# Fitting a nanobody to an aromatic loop on lysozyme

This site on lysozyme poses a mixed chemical problem. A loop carrying tryptophan, phenylalanine, valine and alanine offers a greasy surface, while nearby helices add a histidine, more aromatic rings and acidic side chains. A binder has to cover the nonpolar parts without stranding the polar ones.

Target sequence: MLNFLDTSNHQGGYNPALTGADAVIVKATQGNWFVDAYCDATIQQAISADMPWGFYHFADSGSAITEAGFFLDNCLNYFGQGIPVLDWEGNQTVEWVNAFVGHVHDKTGVWPWIYANPWRFNQGGVNPNCARWVADYPDVASPTWSQAQGWDCPAADGNVVAWQFCSDGTVNGITGNVDLDLFYGDKEQWQAYARGDNGPDSGGNDGGANPDGVAVLENSAYKVTIERK

Starting nanobody: QVQLVETGGGLVQPGGSLKLSCAASGSITIFEYMGWYRQAPGKQRELVATMAEDGVSYSEDSVKGRFTISRDNAKNTVYLQMNSLKPEDTAVYYCNAIEDVELGEQYWGQGTQVTVSS

Predicted complex (target, then binder):
Amino acid sequence: MLNFLDTSNHQGGYNPALTGADAVIVKATQGNWFVDAYCDATIQQAISADMPWGFYHFADSGSAITEAGFFLDNCLNYFGQGIPVLDWEGNQTVEWVNAFVGHVHDKTGVWPWIYANPWRFNQGGVNPNCARWVADYPDVASPTWSQAQGWDCPAADGNVVAWQFCSDGTVNGITGNVDLDLFYGDKEQWQAYARGDNGPDSGGNDGGANPDGVAVLENSAYKVTIERK
Amino acid sequence: QVQLVETGGGLVQPGGSLKLSCAASGSITIFEYMGWYRQAPGKQRELVATMAEDGVSYSEDSVKGRFTISRDNAKNTVYLQMNSLKPEDTAVYYCNAIEDVELGEQYWGQGTQVTVSS
Repeated sequence: MLNFLDTSNHQGGYNPALTGADAVIVKATQGNWFVDAYCDATIQQAISADMPWGFYHFADSGSAITEAGFFLDNCLNYFGQGIPVLDWEGNQTVEWVNAFVGHVHDKTGVWPWIYANPWRFNQGGVNPNCARWVADYPDVASPTWSQAQGWDCPAADGNVVAWQFCSDGTVNGITGNVDLDLFYGDKEQWQAYARGDNGPDSGGNDGGANPDGVAVLENSAYKVTIERK
Repeated sequence: QVQLVETGGGLVQPGGSLKLSCAASGSITIFEYMGWYRQAPGKQRELVATMAEDGVSYSEDSVKGRFTISRDNAKNTVYLQMNSLKPEDTAVYYCNAIEDVELGEQYWGQGTQVTVSS
């Protein structure tokens, strides 16, 4: 299990290695018009510290293909090294989401994670190849990673691999509120998602829903992440 | 009504330099971001460089070390100093200003042509 945080332009510049996190996911793009100026600086610091990382696109009002193209154009050098994520918080349909992640996969060979609340996933029809990063907050003010590790991961349709459990967390080196998260795997499993090695045929049966055999086995995760090396 | 006016484009030889300027009129607000995009014929518009109001900046890899973005917040103006220009830098350069990222309040200039050719 890895403790991670996720940040955007709202947190500004910081060094993720000083936060106590094991990993970091940062906002990269939004719509077809915004590139987060802090994204690359934070990623380079994570790389220097040998920290696992990812990068997300915030879904907006453009077409799925236009926004996926913008994400790809600005983030192509990150693919294969960090986890790509679609942040689905708006009015986009399941069809829009599936078109976005399908286009990203067609161009890169990597299935993004999808970040959303449980009810978006529970509509059904969300692409089963994309691991789920669920946002669902317990009624606890400013919870810590250690507290959240003692709680049950929220259920949602699909392969749930990560949980955002608060937006009011605090960490060393960042002023103000921070999103805090758990990943239900180890560093090797994180890197397998980043490389795109967690395809539908891996046959995983760990703590997340894993309909296409994505390798998310907990105690034997490297065994299920049958990586083509 | 916000209007963005780019200046400083033109024809230059390989290895030459240009400085682009973009002044925003019709707003008294300091923009959260100002930046430069470019579009070559038959290609999608791509980021060149962007700068937040606090001076944090990002530039695409192909221009790092050659192009420098700067801002004058008092004048609502963003600059792009372009050094060691290459033929592959030939494009229409567009100014972008973002008043509010969360609301999607953004503006674009008409573009200025940069041509790098011997």

Every structure and binding outcome here is predicted, not measured. Residues are numbered sequentially along each chain, not by an antibody scheme. Each variant is made from the parent sequence, meaning the best design so far. At the start, all three binding loops (CDR1, CDR2 and CDR3) touch the target, as does part of the framework.

## 1. D54S

Problem: Binder D54, in CDR2, hydrogen-bonds to target Y38. Is the D54S variant predicted to bind more strongly?

Solution: Yes, it is predicted to bind far more strongly. Serine keeps the hydrogen bond, so the gain may come from having a smaller, uncharged group beside the target's ring. D54S enters the parent sequence.

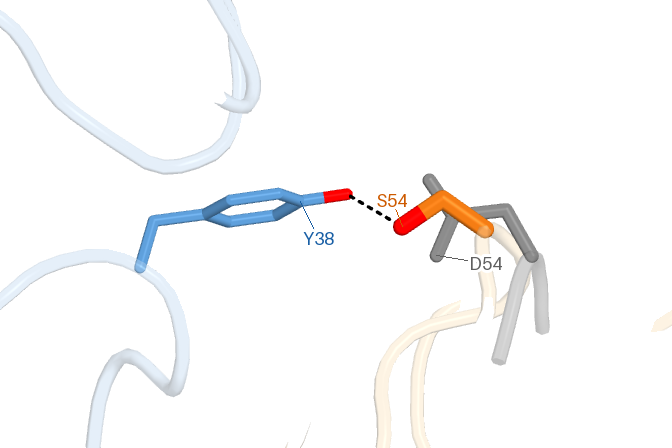
D54S beside target Y38, with the old side chain in gray, the new one in orange and the target in blue. Here and below, any dashes link polar atoms that lie close in one sampled model; the text follows the consensus of the predictions, so the two can differ.

## 2. Y33N

Problem: Binder Y33, in CDR1, rests against target N9, F34, A37 and Y38 and hydrogen-bonds to target D36. Is Y33N a neutral change for binding?

Solution: No, it is predicted to be severely detrimental. The variant has no reliable modelled placement on the target. Asparagine is probably too small and polar to replace the ring's broad contact, and Y33 stays.

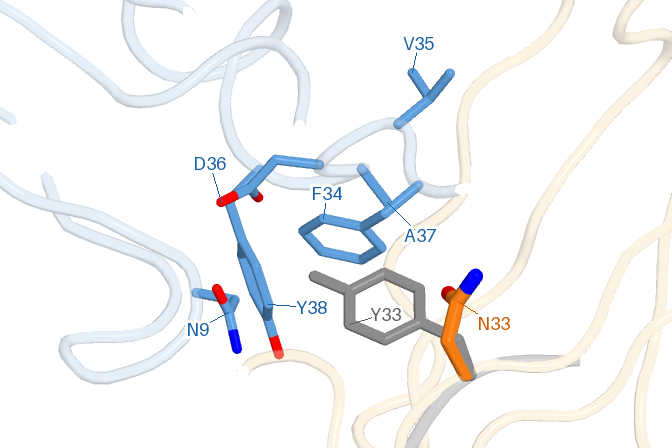
Y33N, overlaid on the parent's pose, with target N9 and F34 through Y38.

## 3. E102D

Problem: Binder E102, in CDR3, hydrogen-bonds to target H10 in the starting design but has no stable partner in the current parent. Is E102D a gain-of-affinity substitution?

Solution: Yes, predicted affinity improves. D102 hydrogen-bonds to target H10, although binder Y33 loses its bond to target D36. The shorter, less flexible acid may be easier to hold against the histidine. E102D is carried forward.

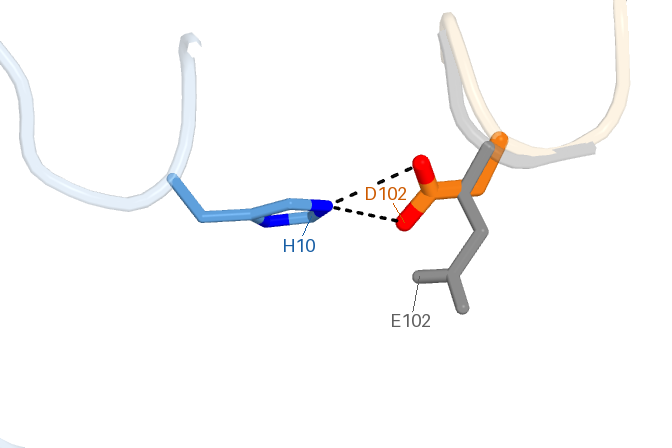
E102D beside target H10.

## 4. Y33W

Problem: Binder Y33 still touches target N9, F34, A37 and Y38. Would you expect Y33W to improve, impair or maintain binding?

Solution: It likely impairs binding, and by a wide predicted margin. No convincing bound arrangement emerges, which suggests that the larger ring fits poorly among this parent's side chains. The change is dropped.

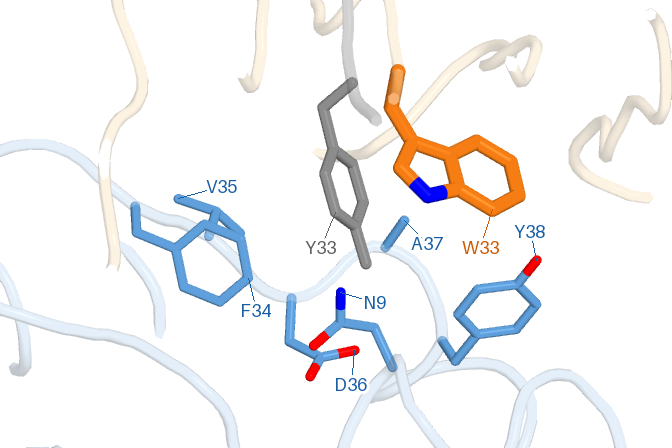
Y33W with target N9 and F34 through Y38.

## 5. D102G

Problem: Consider D102G, at the CDR3 residue that hydrogen-bonds to target H10. Does it raise, lower or preserve binding?

Solution: It sharply lowers predicted binding. Glycine makes no lasting contact with the target. The missing hydrogen bond is the likely cost, perhaps along with a floppier loop, and the parent keeps D102.

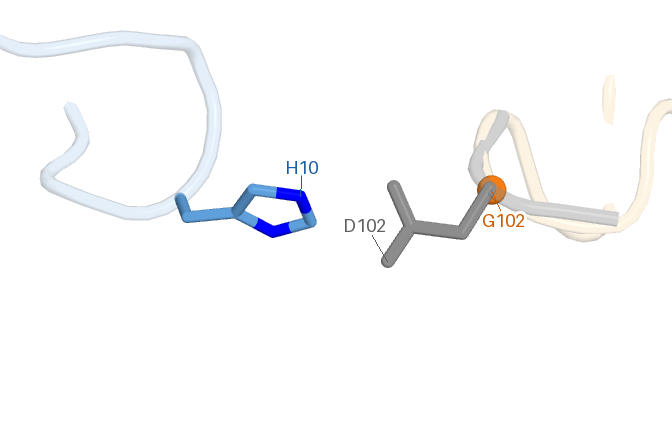
D102G beside target H10.

## 6. Y58S

Problem: Binder Y58, in CDR2, lies across target V35, A37 and D40. Should Y58S be avoided?

Solution: Yes, computed binding drops. Serine reaches only target A37, so the ring's value seems to lie in spanning several residues at once. Y58 remains.

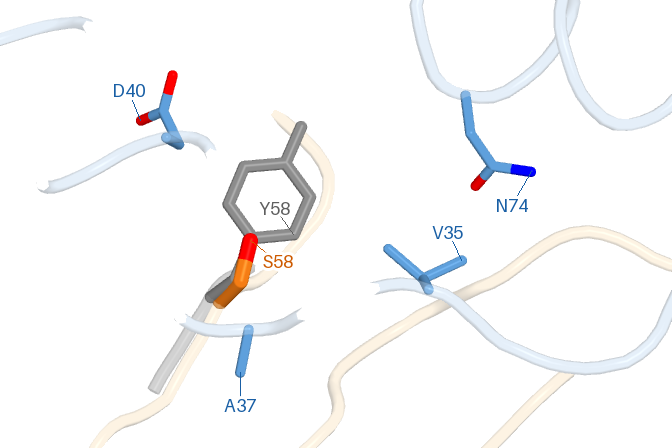
Y58S with target V35, A37, D40 and N74.

## 7. Q106W

Problem: Binder Q106, in CDR3, leans on the target's W33. Is the Q106W variant predicted to bind more strongly?

Solution: No, it is predicted to bind far more weakly. The new tryptophan still meets target W33, but the nanobody shifts position, possibly to accommodate the bulky double ring. The parent sequence is unchanged.

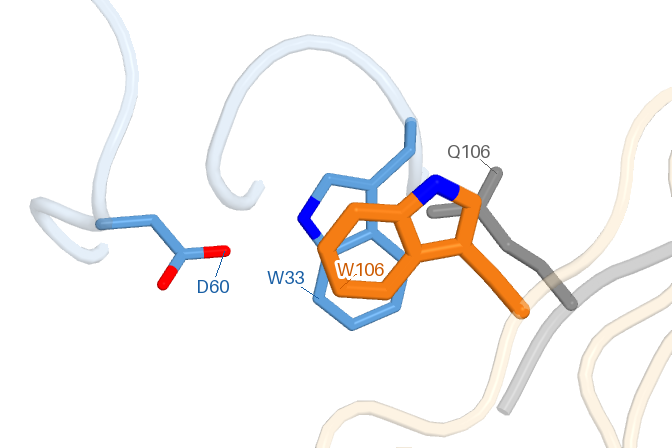
Q106W with target W33 and D60.

## 8. Q106Y

Problem: Q106Y replaces the same glutamine, next to target W33, with tyrosine. Is this change neutral as far as binding goes?

Solution: No, it is predicted to be beneficial. Y106 keeps the contact with target W33, and the binder's framework Y37 regains the contact with target F70 seen at the start. A single ring may offer more packing surface than glutamine without tryptophan's bulk. Q106Y joins the parent sequence.

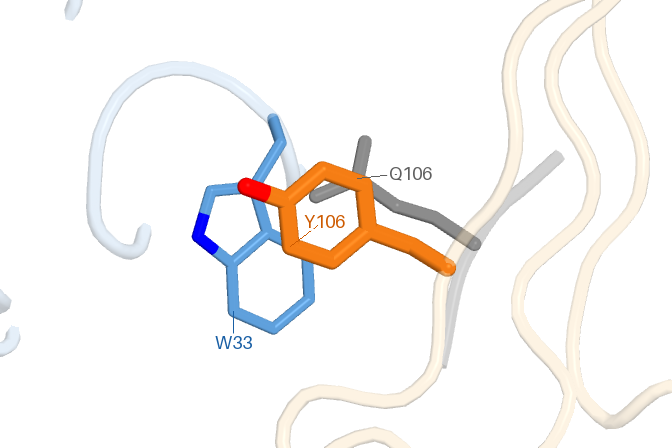
Q106Y beside target W33.

## 9. A52S

Problem: The methyl group of binder A52, in CDR2, sits against target Y38. Does A52S bring a gain in affinity?

Solution: No, it greatly reduces predicted affinity, and the complex can no longer be modelled with confidence. The added hydroxyl may be unwelcome in a snug, nonpolar spot. A52 stays.

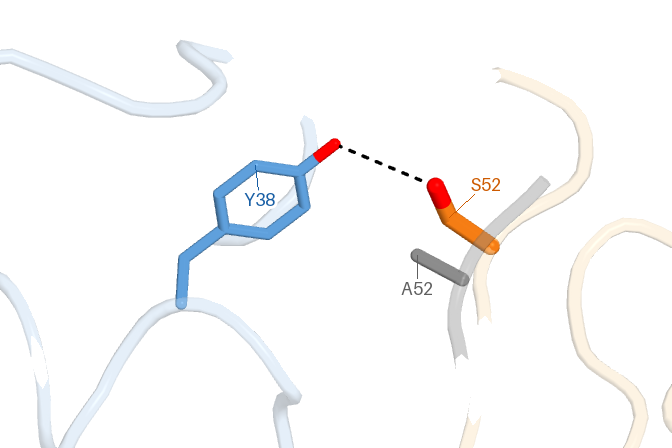
A52S beside target Y38.

## 10. Y33W+V56Y+L103E

Problem: Binder Y33 now touches target N9, F34 and A37. Binder V56, in CDR2, touches target A37 and Y38, while L103, in CDR3, has no consistent target contact. Would Y33W+V56Y+L103E improve, impair or maintain binding?

Solution: The combination is expected to impair binding badly. Binder W33 and Y56 both contact target A37 and Y38, and Y56 hydrogen-bonds to the A37 backbone. Meanwhile binder T50 loses target A37, and binder A52 and S54 lose target Y38. Those losses may contribute, but this variant cannot assign blame to any one change. It is set aside.

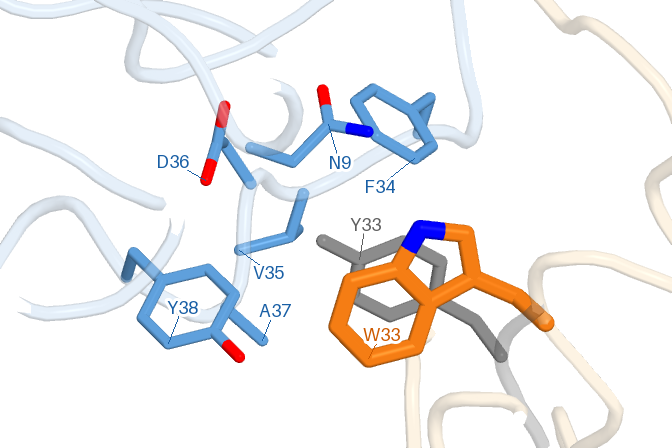
Y33W within Y33W+V56Y+L103E, with target N9 and F34 through Y38.

## 11. Y33W with Y106 in place

Problem: The parent has gained Y106 since variant 4, and its Y33 contacts target N9, F34 and A37. Does Y33W alone now raise, lower or preserve binding?

Solution: It again lowers predicted binding steeply and leaves the nanobody's placement uncertain. The CDR3 change apparently does not help CDR1 accommodate tryptophan, and the parent stands.

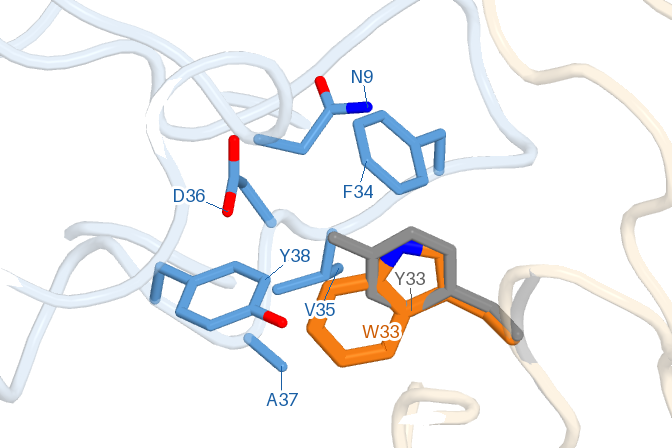
Y33W, overlaid on the Y106 parent's pose, with target N9 and F34 through Y38.

## 12. A52F

Problem: A52F puts a phenyl ring on the binder alanine that adjoins target Y38. Should it be avoided?

Solution: Yes, modelled binding drops a long way. F52 only grazes target Y38. Binder Y33 loses target N9 and A37, binder T50 also loses A37, and binder D61 comes close to target D40, another negative charge. The ring probably disrupts a close fit. Together with A52S, this suggests a need for something both small and nonpolar, and A52 is retained.

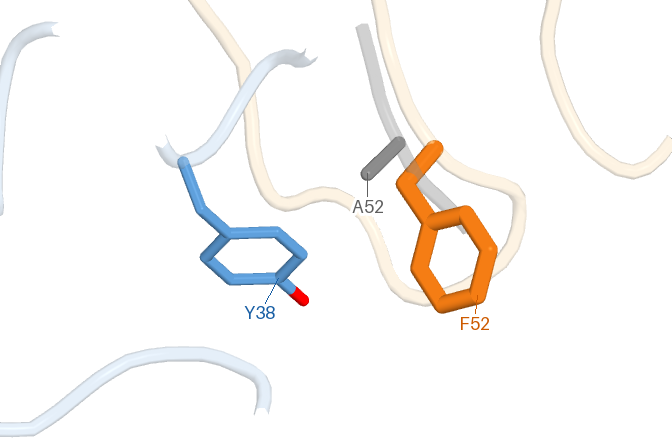
A52F beside target Y38.

## 13. I28S

Problem: Binder I28, in CDR1, makes no persistent contact with the target. Is the I28S variant predicted to bind more strongly?

Solution: No, predicted binding appears comparable. Serine does not engage the target either, which probably explains the lack of effect. The parent keeps I28.

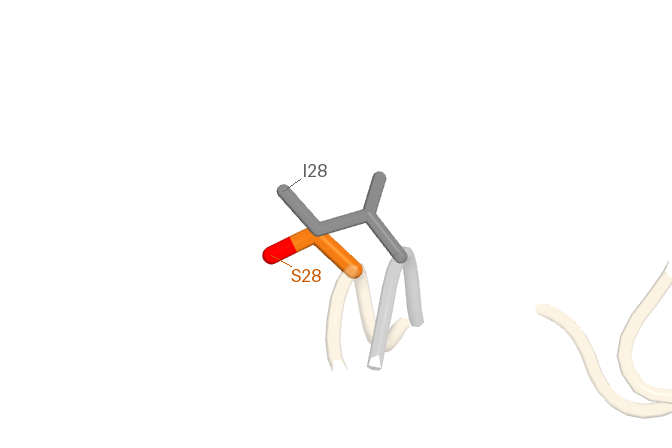
I28S, with no target residue near enough to draw.

## 14. I28S+Y33W+V56Y

Problem: Binder I28 lies off the interface, Y33 meets target N9, F34 and A37, and binder V56 meets target A37 and Y38. Is I28S+Y33W+V56Y neutral for binding?

Solution: No, it is predicted to be beneficial, and all three changes are kept. Binder W33 lies against target F34, A37 and Y38. Binder Y56 touches the latter two and hydrogen-bonds to the A37 backbone. In the framework, Y37 gains packing and a hydrogen bond to the backbone at target V35, and Q44 reaches target G69.

Binder T50, A52 and S54 lose the same contacts as in variant 10, so those losses alone cannot explain that result. Since Y33W alone is predicted to hurt and I28S alone to do little, the changes seem to depend on one another, perhaps with Y56 helping to seat W33. Yet variant 10 also has that pair, with L103E instead of I28S. Neither of those positions steadily touches the target, so their contacts do not explain the reversal.

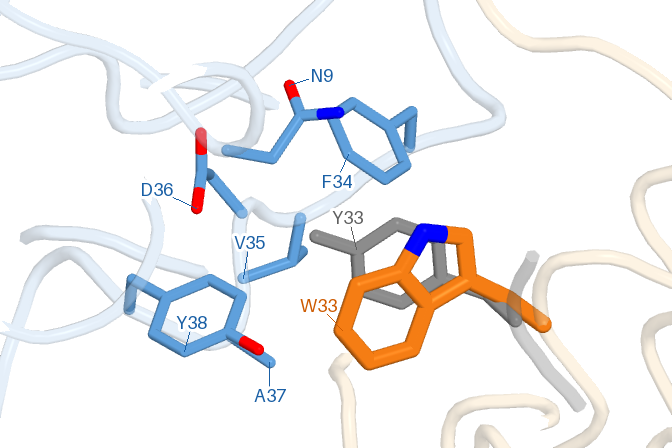
Y33W within I28S+Y33W+V56Y, with target N9 and F34 through Y38.

## What this target wants

The best design is variant 14, which carries I28S+Y33W+D54S+V56Y+E102D+Q106Y. It is predicted to bind far better than the starting nanobody, with a confidently modelled interface.

Final sequence: QVQLVETGGGLVQPGGSLKLSCAASGSSTIFEWMGWYRQAPGKQRELVATMAESGYSYSEDSVKGRFTISRDNAKNTVYLQMNSLKPEDTAVYYCNAIEDVDLGEYYWGQGTQVTVSS

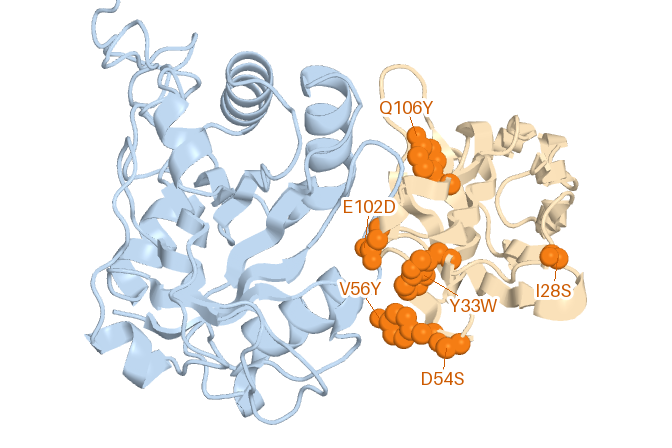
The final complex, with lysozyme in pale blue, the nanobody in pale orange and the changed side chains as orange spheres.

The predictions favor aromatic cover for the target's loop and its neighbors. Binder W33, Y56 and Y58 gather around target A37, while binder I98, V101, Y106 and W108 cover target W33 and F34. The framework extends the interface, with Y37 and L47 on target V35 and backbone hydrogen bonds to target D73 and N74. Binder E46 and D61 sit near like charges on target D73 and D40, respectively, at an untested cost.

For the binder's polar contacts, the predictions favor aspartate at 102, facing target H10, and neutral serine over aspartate at 54. They disfavor asparagine at 33, a hydroxyl or phenyl ring at 52, serine at 58, glycine at 102 and tryptophan at 106. Among these variants, tryptophan at binder position 33 is favored only alongside both S28 and Y56, so the three are best treated as a set.